User: The target is Sfp, a 4'-phosphopantetheinyl transferase from Solibacillus. Its binding site mixes charged side chains, greasy patches and strand backbone. How can a nanobody cover such a surface without stranding polar groups away from water?

Target: MTTIAYCKINEMPTDWQRYLPFLENDVVERVGRMRKTEDQLRTVCAHLLTKMMLVTTYEKELSEVRFTKDSNGKYQLGQDLHFNLSHSGNYVACAISDFPVGIDVEQQVTRDFSLFQTLWSEEENHLYKLLEQEAFYALWTAKESYGKYKGFGLHDSLMEATIRQDGTIHHPASRVTARTIPFFLAPGYSAAVCLEDSLETVTHAQWAQIETFFTKKIATYAKK

Starting nanobody: QVQLQESGGGLVQPGGSLRLSCSASGSLLPLYNVGWYRQALGKQRELVANIDVFGDTDYIDSVKGRFTISRDNAKNMVYLQMNSLKPEDTAVYFCNAEESGALGGVDARTYWGQGTQVTVSS

Reply: It has to match shape and polarity together. All structures and binding outcomes here are computed by a model, with none measured experimentally. Numbering runs sequentially along each chain, without an antibody scheme. Each trial edits the nanobody and is compared with the baseline, the best design so far.

User: What does L103G do in CDR3?

Reply: Predicted affinity stays about the same. The binder's Leu103 rests against target Lys148, whereas glycine only grazes it and the Leu85 to His87 strand. The neighboring Gly104 gains a backbone hydrogen bond to target Arg30, which may offset the lost packing. The edit is not kept.

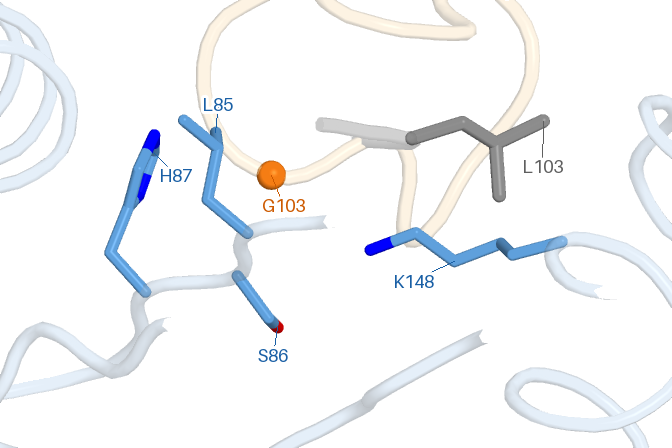
L103G near target Leu85, Ser86, His87 and Lys148, with the old binder overlaid on the new pose, the old side chain gray, the new orange and target residues blue. Throughout, dashed lines are the polar contacts of just the one model drawn; some don't hold up in repeat predictions, and the text doesn't count them.

User: And G104Q, next door?

Reply: The modelled interaction is essentially unchanged. Gly104 skims target Leu85 and Lys148, and glutamine makes similarly faint contact with Tyr75 and Leu85. Binder Leu103 gains packing on target Ser86, but binder Asp107 approaches target Asp26, a like charge. The baseline stays.

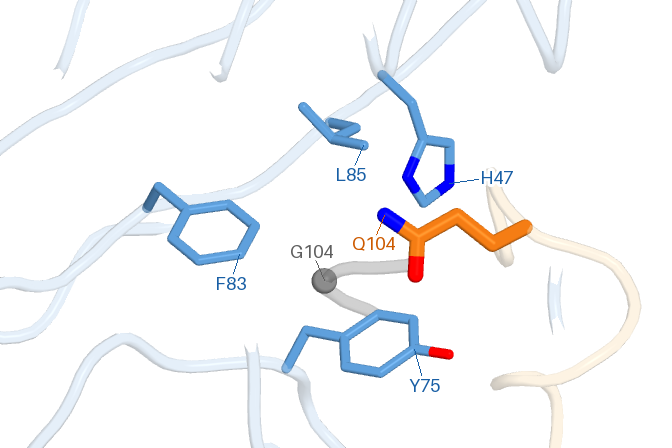
G104Q near target His47, Tyr75, Phe83 and Leu85, with the old binder overlaid.

User: What about G26A in CDR1?

Reply: Predicted affinity holds level. Glycine only brushes target Asp156, and alanine has no lasting partner. A salt bridge appears elsewhere, between binder Asp58 and target Lys36, without evident benefit. The edit is left behind.

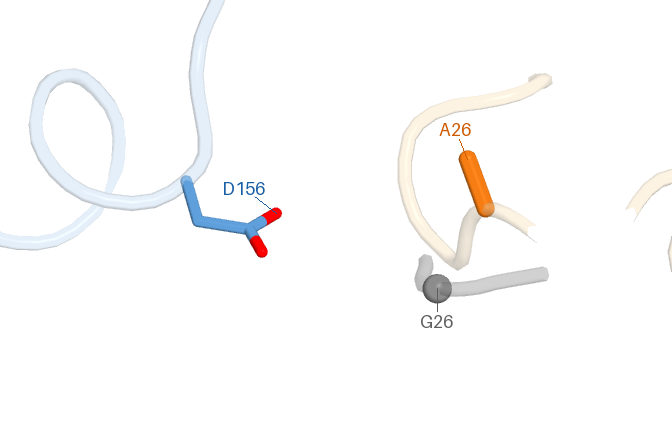
G26A near target Asp156.

User: How do F54Y, E99D and G101P fare together?

Reply: The modelled interaction gets weaker, and the complex cannot be placed reliably, so the new contacts are unknown. In the baseline, CDR2's Phe54 nestles among target Arg111, Phe116, Phe136, Tyr137 and Trp140, while CDR3's Glu99 and Gly101 hardly reach the target. An added hydroxyl might crowd that pocket, or proline might distort the loop, but no single edit can be blamed. None is kept.

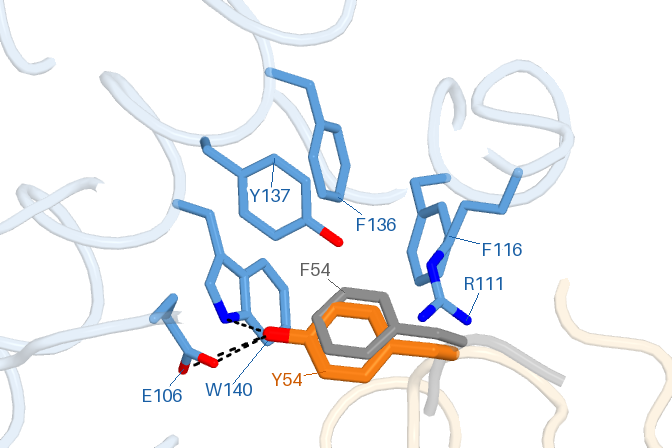
The F54Y site with target Glu106, Arg111, Phe116, Phe136, Tyr137 and Trp140.

User: What happens with G105A in CDR3?

Reply: There is no real change in predicted affinity. Glycine's backbone hydrogen bond to target Arg30 fades to a light touch, while binder Asp107 gains a salt bridge with target Lys69. The two may cancel, and the starting design remains the baseline.

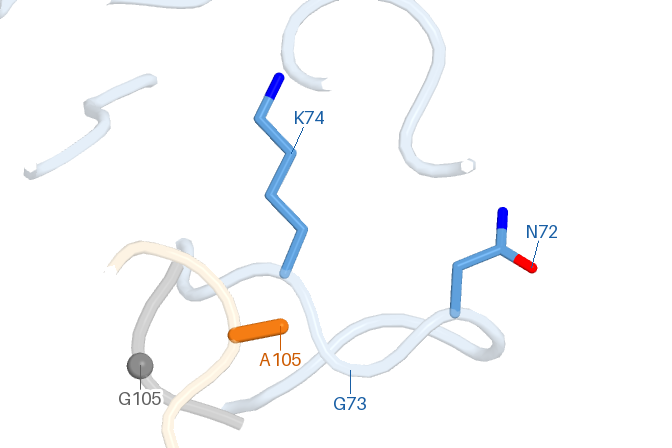
G105A near target Asn72, Gly73 and Lys74, with the old binder overlaid.

User: And S100N, L103G and V106F, all in CDR3?

Reply: Predicted affinity rises, and all three edits enter the baseline. Asn100 preserves serine's hydrogen bond to target Glu144, and Gly103 gives up leucine's packing on target Lys148. Where Val106 met target Tyr75, Phe106 lies against Lys74, Lys148 and Gly151. Lysine's long hydrocarbon stem makes a reasonable surface for a ring.

The binder's backbone also gains hydrogen bonds, from Gly104 to target Asn84 and Lys148, and from Gly105 to the backbone of target Tyr75. The loop seems better seated, though the credit belongs to the combination, as L103G alone was neutral.

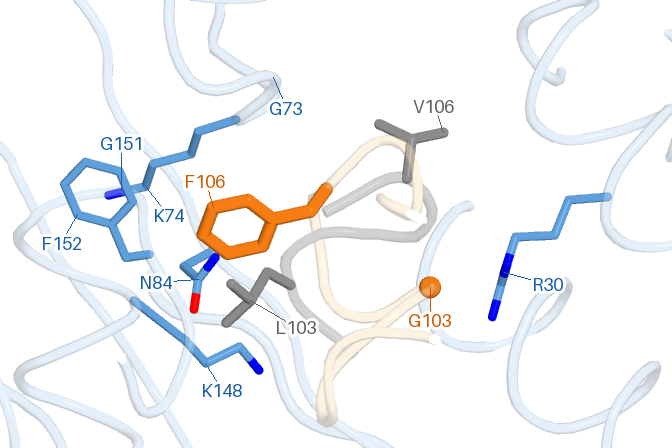
V106F and L103G among target Arg30, Gly73, Lys74, Asn84, Lys148, Gly151 and Phe152.

User: What does F54V do on its own?

Reply: Predicted affinity falls sharply. Phe54 packs into the target's aromatic pocket and against Glu106 and Arg111, and its backbone hydrogen-bonds to Arg111. Valine packs only on target Val109, and the binder shifts.

CDR1 finds new contacts on target Phe116 and Leu119, but binder Val53 leaves target Trp140, Asp56 loses its salt bridge to Arg111, and Gly104 loses its bond to Asn84. The ring appears to anchor the whole pose, and valine is probably too short to do so. Phe54 stays.

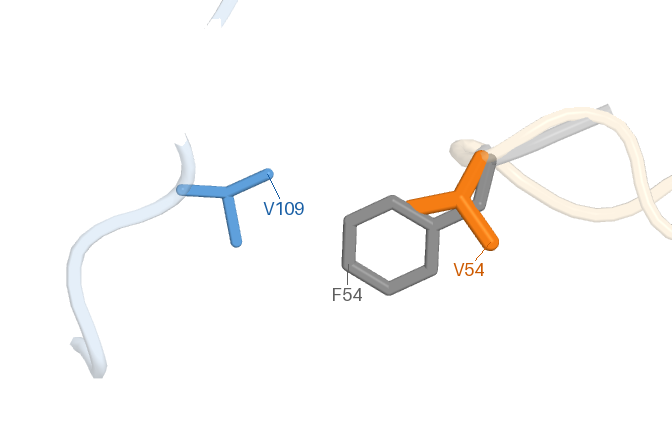
F54V beside target Val109, with the old binder overlaid.

User: How about P30I in CDR1?

Reply: The modelled interaction gets stronger. Proline only grazes target Leu119, while isoleucine presses on both Leu119 and Phe116. Its branched hydrocarbon side chain plausibly shields more of this greasy patch from water, outweighing the contact lost between binder Phe106 and target Gly151. Ile30 joins the baseline.

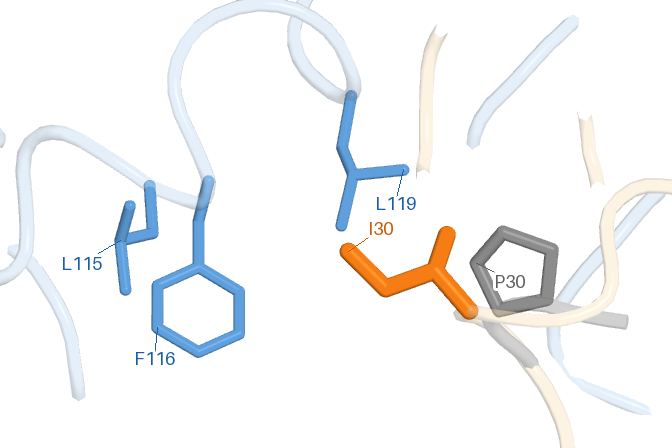
P30I with target Leu115, Phe116 and Leu119.

User: And G26L in the same loop?

Reply: Predicted affinity stays about where it is. Neither glycine nor leucine holds any contact with the target here. Contacts appear elsewhere, including binder Leu31 on target Leu154, without a net gain. As with alanine, the added side chain seems to have nothing to grip, so Gly26 remains.

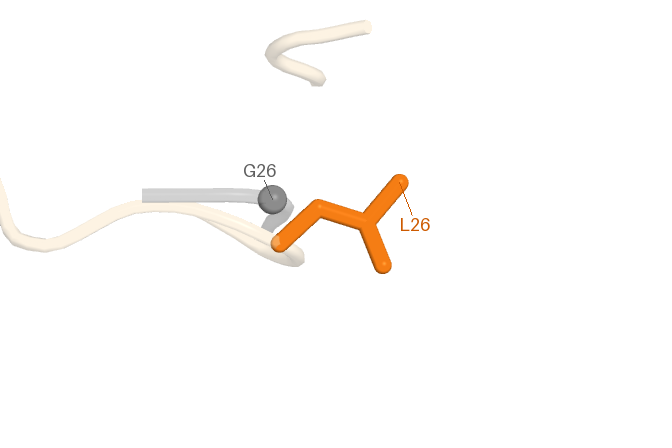
G26L, with no target residue near enough to draw.

User: What comes of D56G in CDR2?

Reply: Predicted affinity falls. Asp56 forms a salt bridge with target Arg111, and glycine leaves no stable contact in its place. That arginine borders the pocket holding binder Phe54, so a negative charge probably helps secure the rim. The baseline keeps Asp56.

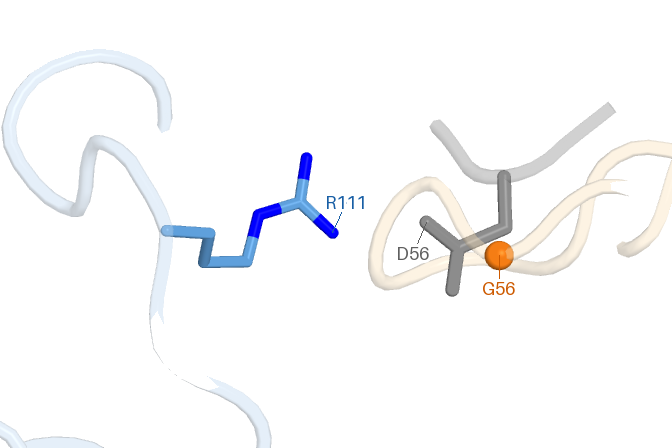
D56G beside target Arg111.

User: What about S27W, N100S and R109M together?

Reply: The modelled interaction weakens. In CDR1, Trp27 just brushes target Asp156, where serine had no partner. In CDR3, Ser100 retains the hydrogen bond to target Glu144, and Met109 packs on target Asn72 in place of arginine's contact with Phe152. Losing that contact could matter, as could exposing a large tryptophan, but the effects cannot be separated. All three edits are dropped.

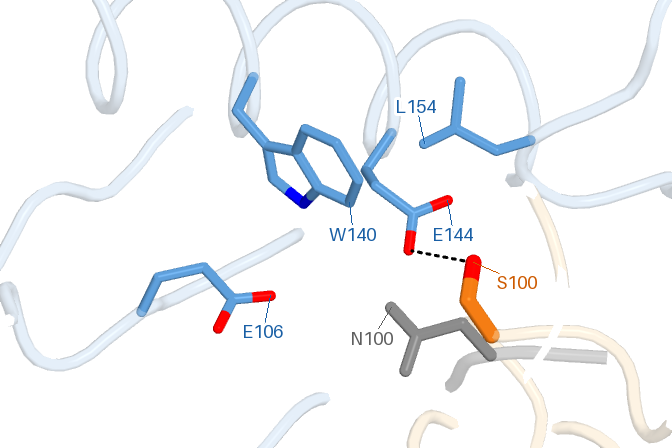
The N100S site with target Glu106, Trp140, Glu144 and Leu154.

User: And F54H?

Reply: Predicted affinity falls. Histidine keeps the backbone hydrogen bond to target Arg111 and adds a hydrogen bond to target Glu106, but loses phenylalanine's packing across the pocket. A smaller, polar ring seems a poor match for these aromatic walls, even with a polar partner available. Phe54 is retained.

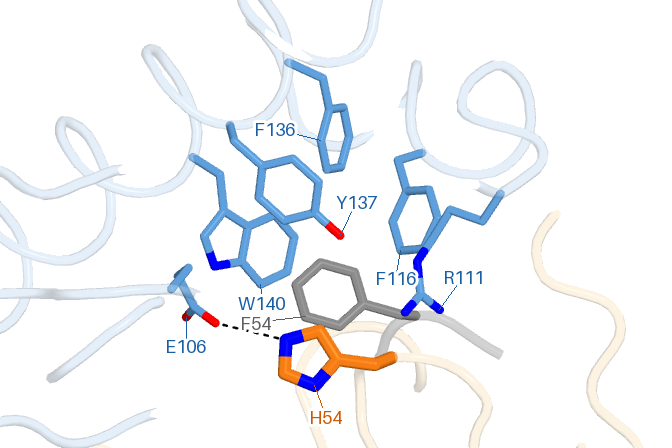
F54H among target Glu106, Arg111, Phe116, Phe136, Tyr137 and Trp140.

User: How do L28V, I30G and F106L turn out?

Reply: The modelled interaction becomes weaker. Val28, like leucine before it, touches the target only lightly, and Gly30 gives up isoleucine's packing on target Phe116 and Leu119. Leu106 sits against target Val27, His47 and Tyr75, away from the lysines that held phenylalanine.

The pose shifts, and although new hydrogen bonds form, those from binder Gly104 to target Asn84 and from Gly105 to Tyr75 disappear. Removing Ile30 probably contributes, given the effect of P30I, but its share is unknown. The baseline is unchanged.

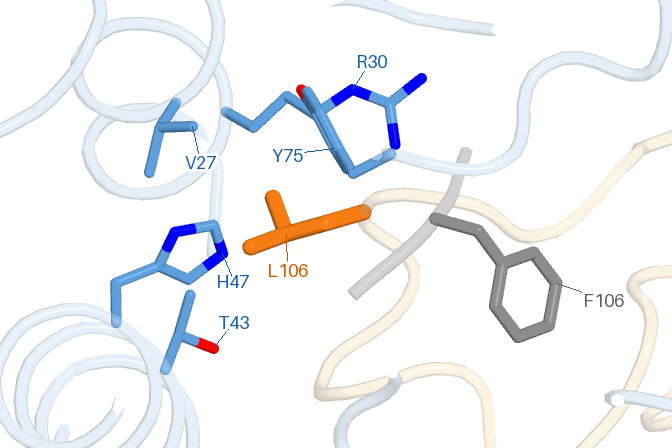
F106L near target Val27, Arg30, Thr43, His47 and Tyr75, with the old binder overlaid.

User: What does G104Q do on this baseline?

Reply: Predicted affinity rises, and the edit is kept. Gln104 preserves glycine's backbone bond to target Asn84, lies along Leu85, Ser86 and His87, and hydrogen-bonds to Ser86 and Lys148. Its amide can both donate and accept hydrogen bonds, which suits this polar stretch. Binder Leu31 also gains packing on target Leu154.

The same edit made no difference in the starting design. The intervening CDR3 edits probably position the loop so that glutamine can reach these partners.

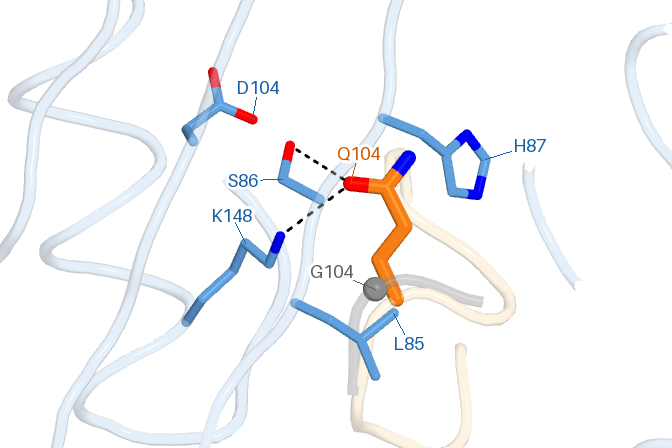
G104Q among target Leu85, Ser86, His87, Asp104 and Lys148.

User: Which design comes out best overall?

Reply: The one carrying P30I, S100N, L103G, G104Q and V106F. Its predicted affinity is far higher than the starting design's, and its interface is modelled with confidence.

Final nanobody: QVQLQESGGGLVQPGGSLRLSCSASGSLLILYNVGWYRQALGKQRELVANIDVFGDTDYIDSVKGRFTISRDNAKNMVYLQMNSLKPEDTAVYFCNAEENGAGQGFDARTYWGQGTQVTVSS

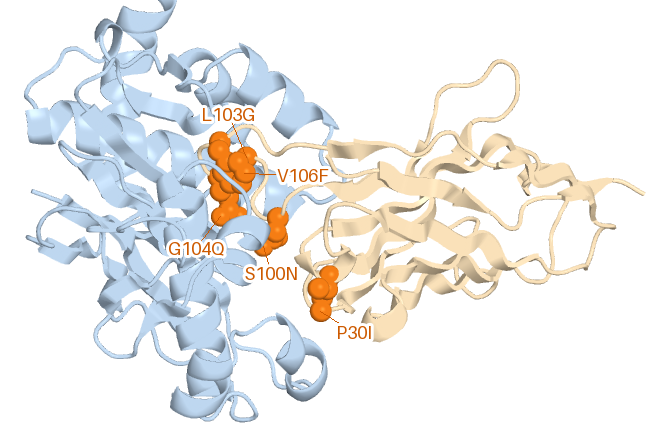
The final complex, with the target pale blue, the binder pale orange and side chains that differ from the start as orange spheres.

User: So what does this target want from a binder?

Reply: The predictions favor phenylalanine at binder position 54, filling the pocket formed by target Phe136, Tyr137 and Trp140, with Asp56 pairing with target Arg111 at the rim. In CDR1, they favor hydrophobic side chains, with Ile30 on target Phe116 and Leu119, and Leu31 alongside reaching Leu154 and Met159.

In CDR3, the favored combination has a hydrogen-bonding side chain at 100 for target Glu144, glycine at 103, and glutamine at 104 for target Ser86 and Lys148. Gly105 pairs its backbone with target Tyr75, and Phe106 rests on target Lys74 and Lys148. These positions seem to depend on one another and are best judged together.

The predictions argue against a small or polar replacement for Phe54 and against removing the acid at 56. Extra bulk at 26 brings no predicted gain, and a new hydrogen bond need not repay the loss of well-fitted packing.